Engineer: How does a nanobody grip a surface where acidic side chains lie among aromatic and aliphatic ones, spread across strands, helices and loops? The target is a CGCGG family rSAM-modified RiPP protein from Bacillales.

Target sequence: MHQDWSVDLEHNEYEYDKNLIIVDGIKAVEETAPGYYVNLVTASNFGNPDEYLTPLLIERFGKTIETKFIDQCGCGGYVLRVWKLK

Starting nanobody: EVQLVESGGGLVQPGGSLRLSCAASGFNFNYAYMSWVRQAPGKGLEWVAVINFNRSDKDYVDSVKGRFTISRDNAKKSLYLQMNSLRAEDTAVYYCARVRFRPWSPPRDDIDVRGQGTLVTVSS

The predicted pose of the binder on its target:
Amino acid sequence: MHQDWSVDLEHNEYEYDKNLIIVDGIKAVEETAPGYYVNLVTASNFGNPDEYLTPLLIERFGKTIETKFIDQCGCGGYVLRVWKLK
Amino acid sequence: EVQLVESGGGLVQPGGSLRLSCAASGFNFNYAYMSWVRQAPGKGLEWVAVINFNRSDKDYVDSVKGRFTISRDNAKKSLYLQMNSLRAEDTAVYYCARVRFRPWSPPRDDIDVRGQGTLVTVSS
């Protein structure tokens, strides 16, 4: 499991496949150690991940996580931070 | 467009030091894992060091541990490699690289962007 870390869900195949962003975003949260967070760095062309990814993460993980949109790079990608509480 | 531009290479005697720099643009540098890799003449690409986005986690190939230090400055979007106690076997072209970091792949095995390189020659 990973402590505080980031995962690239922004480039290459992720530019073309929103479902892959969702699948790999869930995997990243599963691999995050309790008490730590992951930054999900998502492709800009699918918009703010709060619109499509956050609801699915909350459905899957419930109260074991908290999420926050924290940044967008001037180059376009969105950063969703997900804390693994337990 | 993604750019990684290395500088600071040169000719140095064994036991000497060099500091490599890399200027990054065109991507989320502040949230990316970054790496230095090198290619000795006639050889394949060798991973040297990796650093996570917040500088809290660094790792090195065994042959450079204690001699090389990777660092980053997120405000300047820059990556560095301080190389001390240089040896002839460190002679290589050094590349700054973005790591395609995923939870099921080690960072050092998944490089998707690298620069043009800077040559380091360690010779007596």
């Amino acid at each position: 499991m990973h402590q505080d870390w980031s995962v690239d869900l922004e480039h290459n195949e992720y530019e073309y496949d929103k479902n892959l962003i969702i699948v790999d975003g869930i995997k990243a949260v599963e691999e995050t150690a309790p008490g730590y967070y992951v930054n999900l760095v998502t492709a800009s062309n699918f918009g703010n991940p709060d619109e499509y990814l956050t609801p699915l993460l909350i459905e899957r993980f419930g109260k074991t996580i908290e999420t926050k949109f924290i940044d967008q790079c001037g180059c376009g990608g969105y950063v969703l931070r997900v804390w693994k509480l337990k | 467009e993604v750019q990684l531009v290395e500088s600071g290479g040169g000719l140095v005697q064994p036991g000497g030091s060099l500091r490599l720099s890399c200027a990054a643009s065109g991507f989320n540098f502040n949230y990316a894992y970054m790496s230095w890799v090198r290619q000795a003449p006639g050889k394949g690409l060798e991973w040297v060091a990796v650093i996570n986005f917040n500088r809290s986690d660094k790792d090195y190939v065994d042959s450079v541990k204690g001699r090389f230090t990777i660092s980053r400055d997120n405000a300047k979007k820059s990556l560095y490699l301080q190389m001390n106690s240089l040896r002839a076997e460190d002679t290589a072209v050094y590349y700054c690289a973005r790591v395609r970091f995923r939870p099921w792949s080690p960072p050092r095995d998944d490089i998707d962007v690298r620069g043009q390189g800077t040559l380091v020659t360690v010779s007596s």

Analyst: It has to cover the nonpolar patches while leaving charged groups with water or a partner. All structures and binding effects here are computed estimates, and none has been tested by experiment. Numbering runs sequentially along each chain, with no antibody scheme. Every mutation is in the binder, and each variant is compared with the baseline, the best design so far.

Engineer: What does P103F do in CDR3?

Analyst: The proline rests against target H2, W5 and E31. Phenylalanine comes out behind in the prediction. The variant has no reliable bound arrangement, so I can only suggest that the ring is too bulky or that the loop needs proline's rigidity.

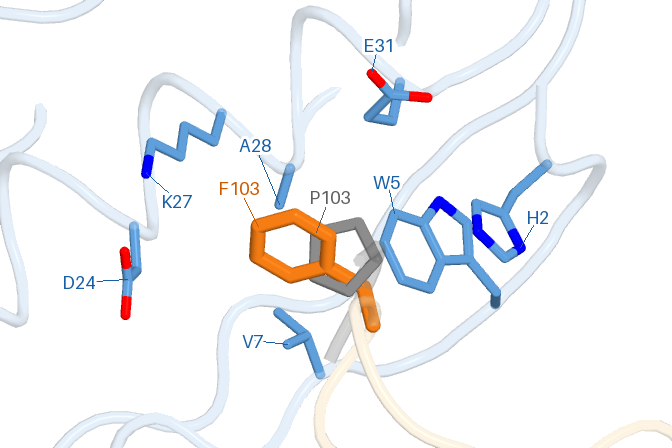
P103F beside target W5, D24, K27 and E31, with the old side chain gray, the new one orange and target residues blue. In every panel, a dashed line is a polar contact in that particular model; a bond that most other predictions lack is treated as absent in the text.

Engineer: And F53Y, in CDR2?

Analyst: F53 lies against target W5, S6 and Y37. Adding the hydroxyl is predicted to diminish binding. The binder's placement becomes uncertain, but a polar tip may be costly in this largely aromatic patch.

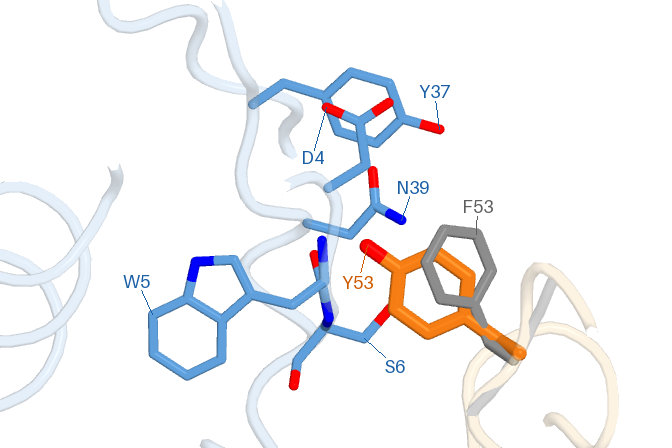
F53Y laid onto the earlier design's pose, near target W5, S6 and Y37.

Engineer: What about N52D together with W104G?

Analyst: Binder N52 grazes target D4, while W104 leans on target helix residues D24 and K27. The pair is favored by the calculation and becomes the baseline. D52 has no lasting contact, but the G104 backbone hydrogen-bonds to target E31, and binder P103 leaves target W5 and gains V7, D24 and K27. Removing the indole may let the loop settle against the helix, though neither mutation can be credited alone.

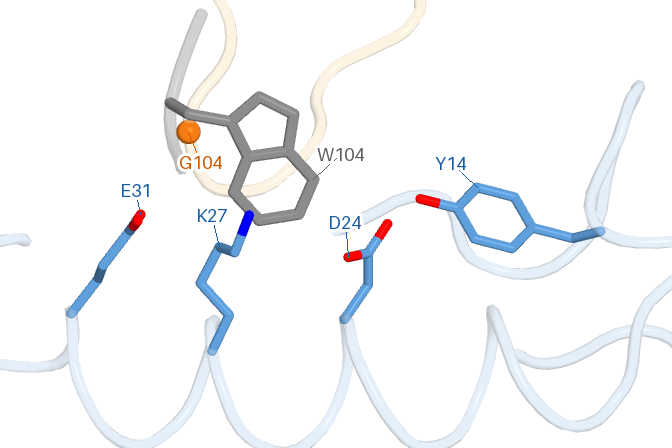
W104G with target Y14, D24, K27 and E31.

Engineer: How does Y33S fare in CDR1?

Analyst: Y33 sits against target S6. With serine, predicted binding is reduced. The short side chain makes no steady contact, and the backbone hydrogen bond from binder Y31 to target S6 disappears. The ring may help seat CDR1 along that strand.

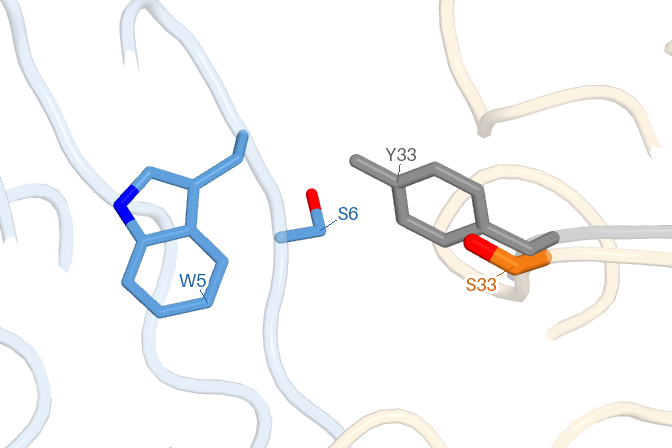
Y33S with target W5 and S6.

Engineer: Suppose N28S is combined with R55G.

Analyst: In the current baseline, N28 touches target G76 and hydrogen-bonds to the backbone of target G77, while R55 has no stable partner on the target. This variant is predicted to boost binding, and both mutations carry forward. S28 hydrogen-bonds to target E10 and contacts C73, whereas G55 stays unengaged. A small hydroxyl plausibly suits the nearby carboxylate, but glycine could also contribute by changing the shape of CDR2.

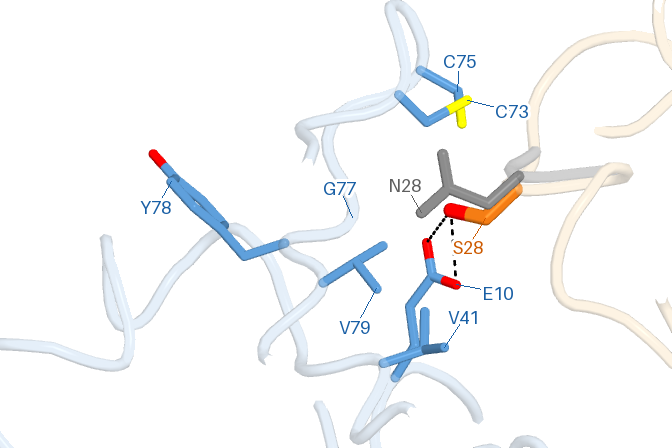
N28S with target E10, V41, C73 and G77.

Engineer: What happens next door, with F27I?

Analyst: F27 only brushes target H11, C73 and C75. Isoleucine is disfavored by the calculation. It still brushes H11 and C75, and binder R98 gains a salt bridge to target D8 as binder D112 loses its close approach to that acid. However, the hydrogen bonds from binder Y31 to target S6 and binder D112 to target N12 are lost. Position 27 may therefore help shape the neighboring loops.

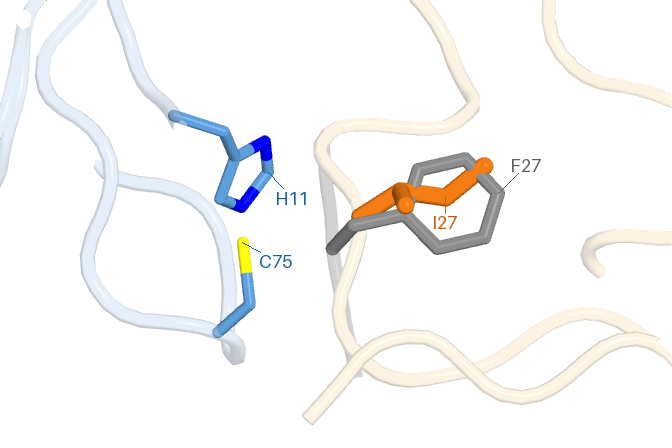
F27I with target H11 and C75.

Engineer: What about the CDR3 pair R102M and D112E?

Analyst: R102 forms a salt bridge with target E13 and lies against Y14. D112 hydrogen-bonds to target N12, close to the like-charged D8. Together the mutations come out behind in the prediction. E112 keeps the N12 bond without the close approach to D8, but M102 merely skims target D8, E13 and Y14, and binder Y31 loses its bond to target S6. The missing salt bridge is a likely cost, although the two effects are not separated.

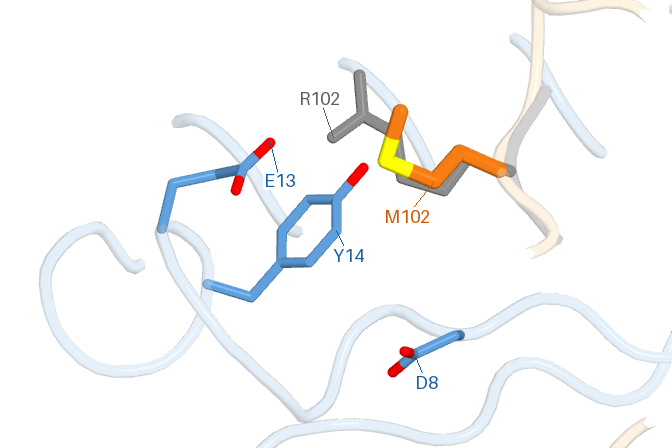
R102M with target D8, E13 and Y14.

Engineer: Back at position 33, how does Y33W compare?

Analyst: The tyrosine's contact is with target S6, and tryptophan is predicted to diminish binding. W33 does form a hydrogen bond to the S6 backbone, so the contacts alone don't explain the result.

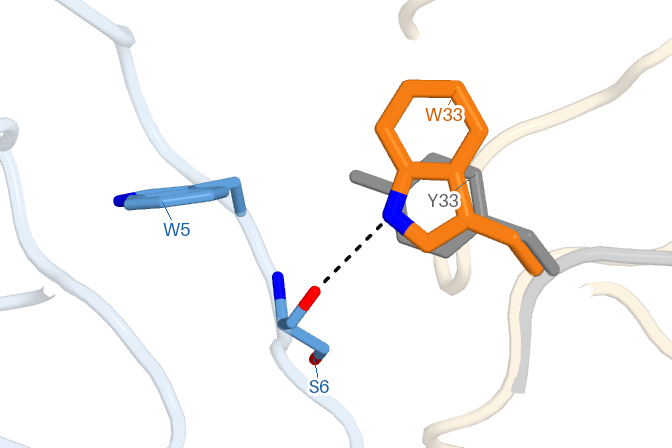
Y33W with target W5 and S6.

Engineer: And F27Y?

Analyst: The phenylalanine lightly touches target H11, C73 and C75. Predicted binding is essentially unchanged, so the baseline keeps F27. Tyrosine makes the same glancing contacts, suggesting that the hydroxyl has room but adds nothing useful.

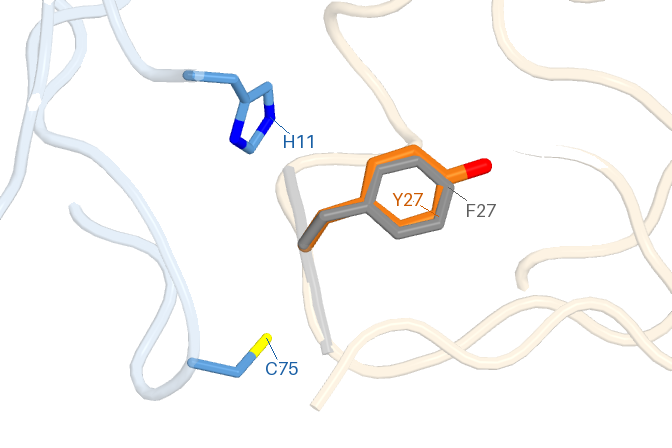
F27Y with target H11 and C75.

Engineer: What does F53S do?

Analyst: It removes the ring that covers target W5, S6 and Y37, and the variant comes out far behind in the prediction. No dependable placement emerges. Serine is presumably too small and polar to cover that patch.

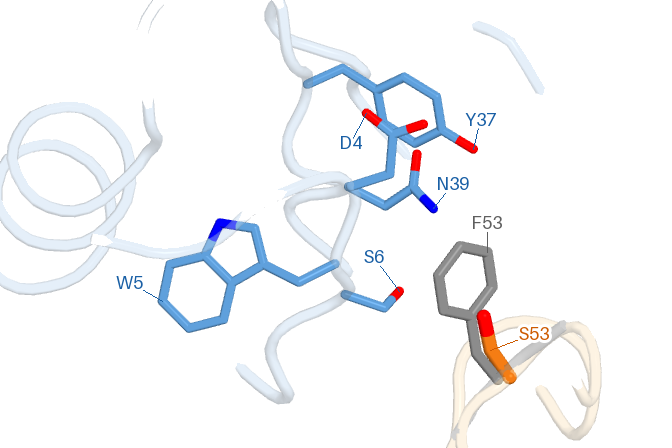
F53S laid onto the earlier design's pose, near target W5, S6 and Y37.

Engineer: How about S28V with Y31M?

Analyst: S28 hydrogen-bonds to target E10 and touches C73. Y31 lies across target N39, V41, D71 and V79, hydrogen-bonding to D71 and, through its backbone, to S6. The pair is strongly disfavored by the calculation. V28 contacts target V41, C73, C75 and G77, and M31 keeps most of the tyrosine's contacts, but the bonds to E10 and D71 are gone. Nonpolar packing apparently cannot replace hydroxyls facing carboxylates, though each mutation's share is unknown.

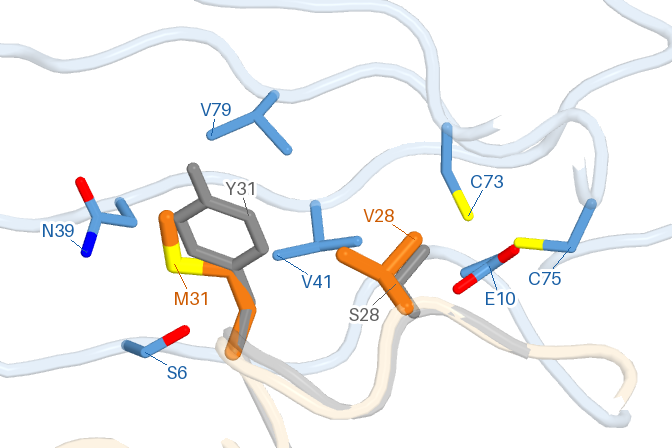
Y31M and S28V with target S6, E10, N39, V41, C73 and V79.

Engineer: What if position 53 is aliphatic, as in F53L?

Analyst: Phenylalanine spans target W5, S6 and Y37. With leucine, predicted binding is greatly reduced. Of those three, L53 retains only S6. Binder V2 gains contact with target H11 and binder S28 a backbone bond to target E10, while binder Y31 loses its S6 bond and R98 its H11 packing. Hydrophobicity alone seems insufficient without a flat ring to reach both target aromatics.

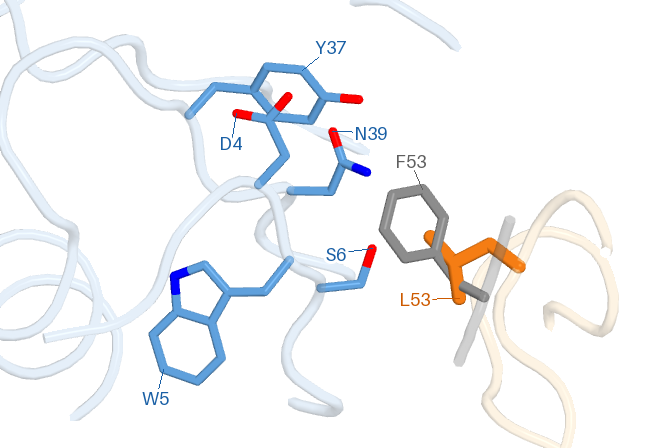
F53L with target W5, S6 and Y37.

Engineer: And F53Q?

Analyst: This puts a flexible amide where the ring meets the same three target residues. It is predicted to diminish binding sharply. Q53 only grazes target D4, W5 and S6, and binder Y31 again loses its backbone bond. Lost aromatic packing is the probable cause.

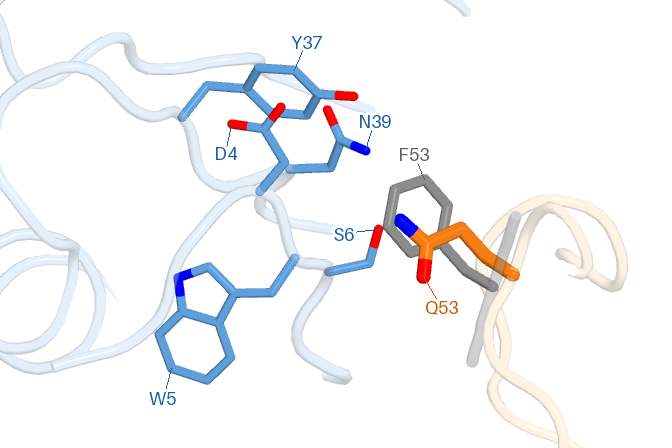
F53Q with target D4, W5, S6 and Y37.

Engineer: What happens when F27Y is paired with Y33V?

Analyst: F27 skims target H11, C73 and C75, and Y33 rests on target S6. The variant comes out about level in the prediction, and the baseline stays. Y27 brushes H11 and C75, V33 has no persistent contact, and binder Y31 loses its S6 bond. Y33S has the same losses yet falls behind, so they cannot fully explain that outcome. Valine may support the local fold better than serine, or Y27 may compensate.

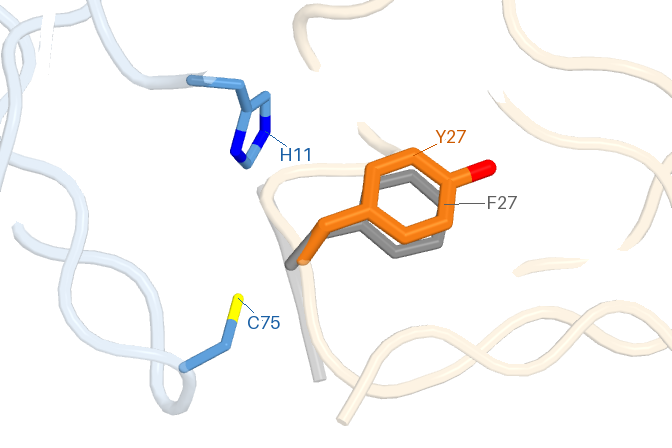
The F27Y mutation of this pair, with target H11 and C75.

Engineer: How does F27H fare?

Analyst: It replaces the ring at the fringe of target H11, C73 and C75, and predicted binding is reduced. Histidine keeps just a faint touch on C75. Taken with isoleucine and tyrosine, this suggests that a six-membered aromatic ring supports CDR1 better.

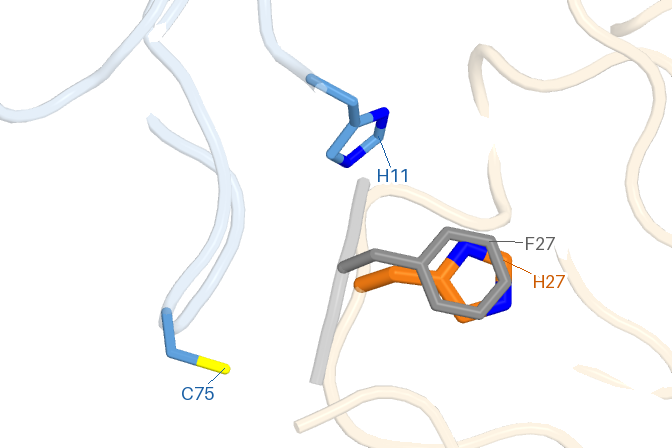
F27H with target H11 and C75.

Engineer: What about F101V in CDR3?

Analyst: F101 contacts target H2 and W5 and makes a backbone-to-backbone hydrogen bond with target D8. Valine comes out ahead in the prediction and joins the baseline. It keeps W5 and the D8 bond while giving up H2. No new contact explains the gain, but a beta-branched residue may favor the extended backbone that pairs with the target strand.

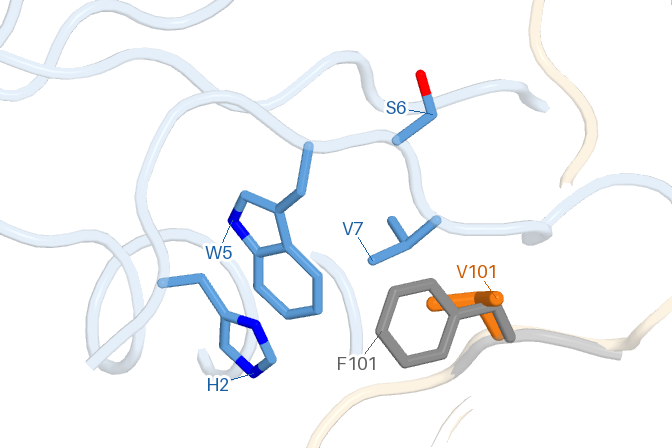
F101V with target H2, W5, S6 and V7.

Engineer: And D52N together with R108Y?

Analyst: Neither D52 nor R108 steadily engages the target. Predicted binding is about unchanged, so neither mutation is kept. The new residues are equally unengaged. Since restoring asparagine appears harmless here, W104G probably matters more than N52D in the earlier pair, although R108Y clouds the comparison.

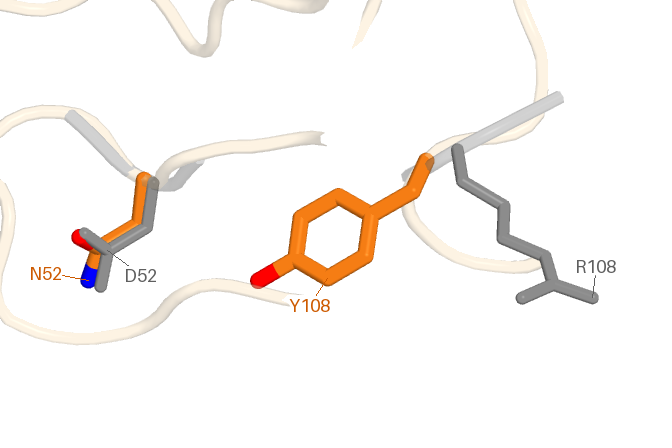
D52N and R108Y, with no target residue close enough to be drawn.

Engineer: What does P103K do in the present loop?

Analyst: P103 now nestles against target D24, K27 and A28. Lysine is heavily disfavored by the calculation. It keeps contact with D24 and K27 and even forms a salt bridge with D24, but loses A28. An added charge pair probably cannot repay the loss of proline's compact fit and backbone restraint.

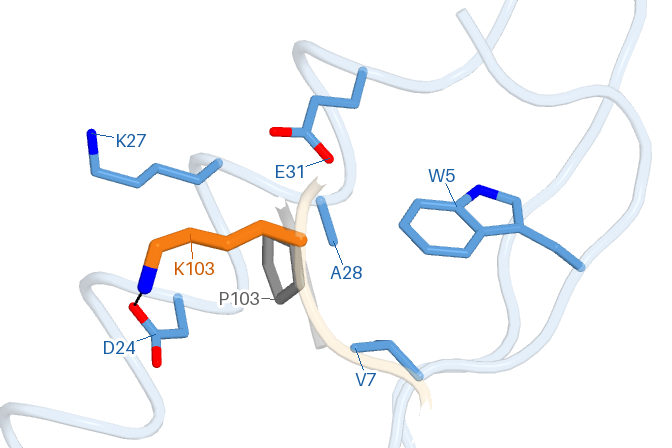
P103K with target D24, K27, A28 and E31.

Engineer: Which design is best overall?

Analyst: The one carrying N28S, N52D, R55G, F101V and W104G. It comes out far ahead of the start in the prediction, and its interface is modeled with confidence.

Final sequence: EVQLVESGGGLVQPGGSLRLSCAASGFSFNYAYMSWVRQAPGKGLEWVAVIDFNGSDKDYVDSVKGRFTISRDNAKKSLYLQMNSLRAEDTAVYYCARVRVRPGSPPRDDIDVRGQGTLVTVSS

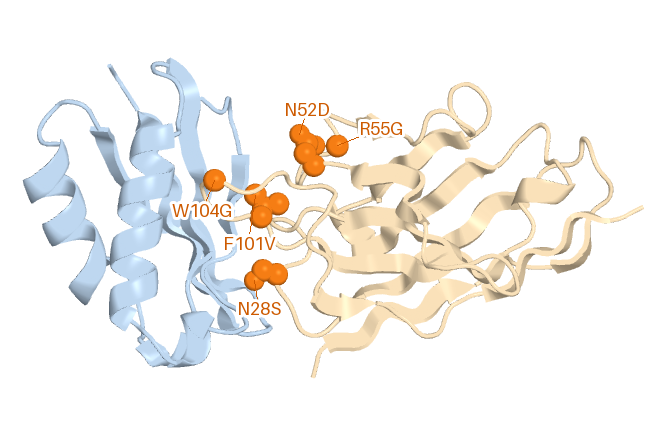
The whole final complex, with the target pale blue, the binder pale orange and side chains that differ from the start as orange spheres.

Engineer: So what does this target want from a binder?

Analyst: The predictions favor phenylalanine at binder position 53, against target W5 and Y37. In CDR1 they favor hydroxyls facing acids, with S28 at target E10 and Y31 at target D71, where its ring also covers V41 and V79. Phenylalanine or tyrosine suits position 27. Tyrosine suits 33, with valine tolerated alongside Y27.

In CDR3, the favored design sets R100 and R102 against target E13, R98 against target H11 and D112 against target N12, though none is varied alone. Binder V101 pairs its backbone with target D8, and the compact P103 and G104 fit against the helix.

The calculations argue against replacing the ring at 53, even with tyrosine, removing both hydroxyls at 28 and 31, or putting a large side chain at 103. Giving up the charge at 102 also looks risky. A new hydrogen bond or salt bridge does not by itself improve predicted binding here, so fit and loop shape appear to come first.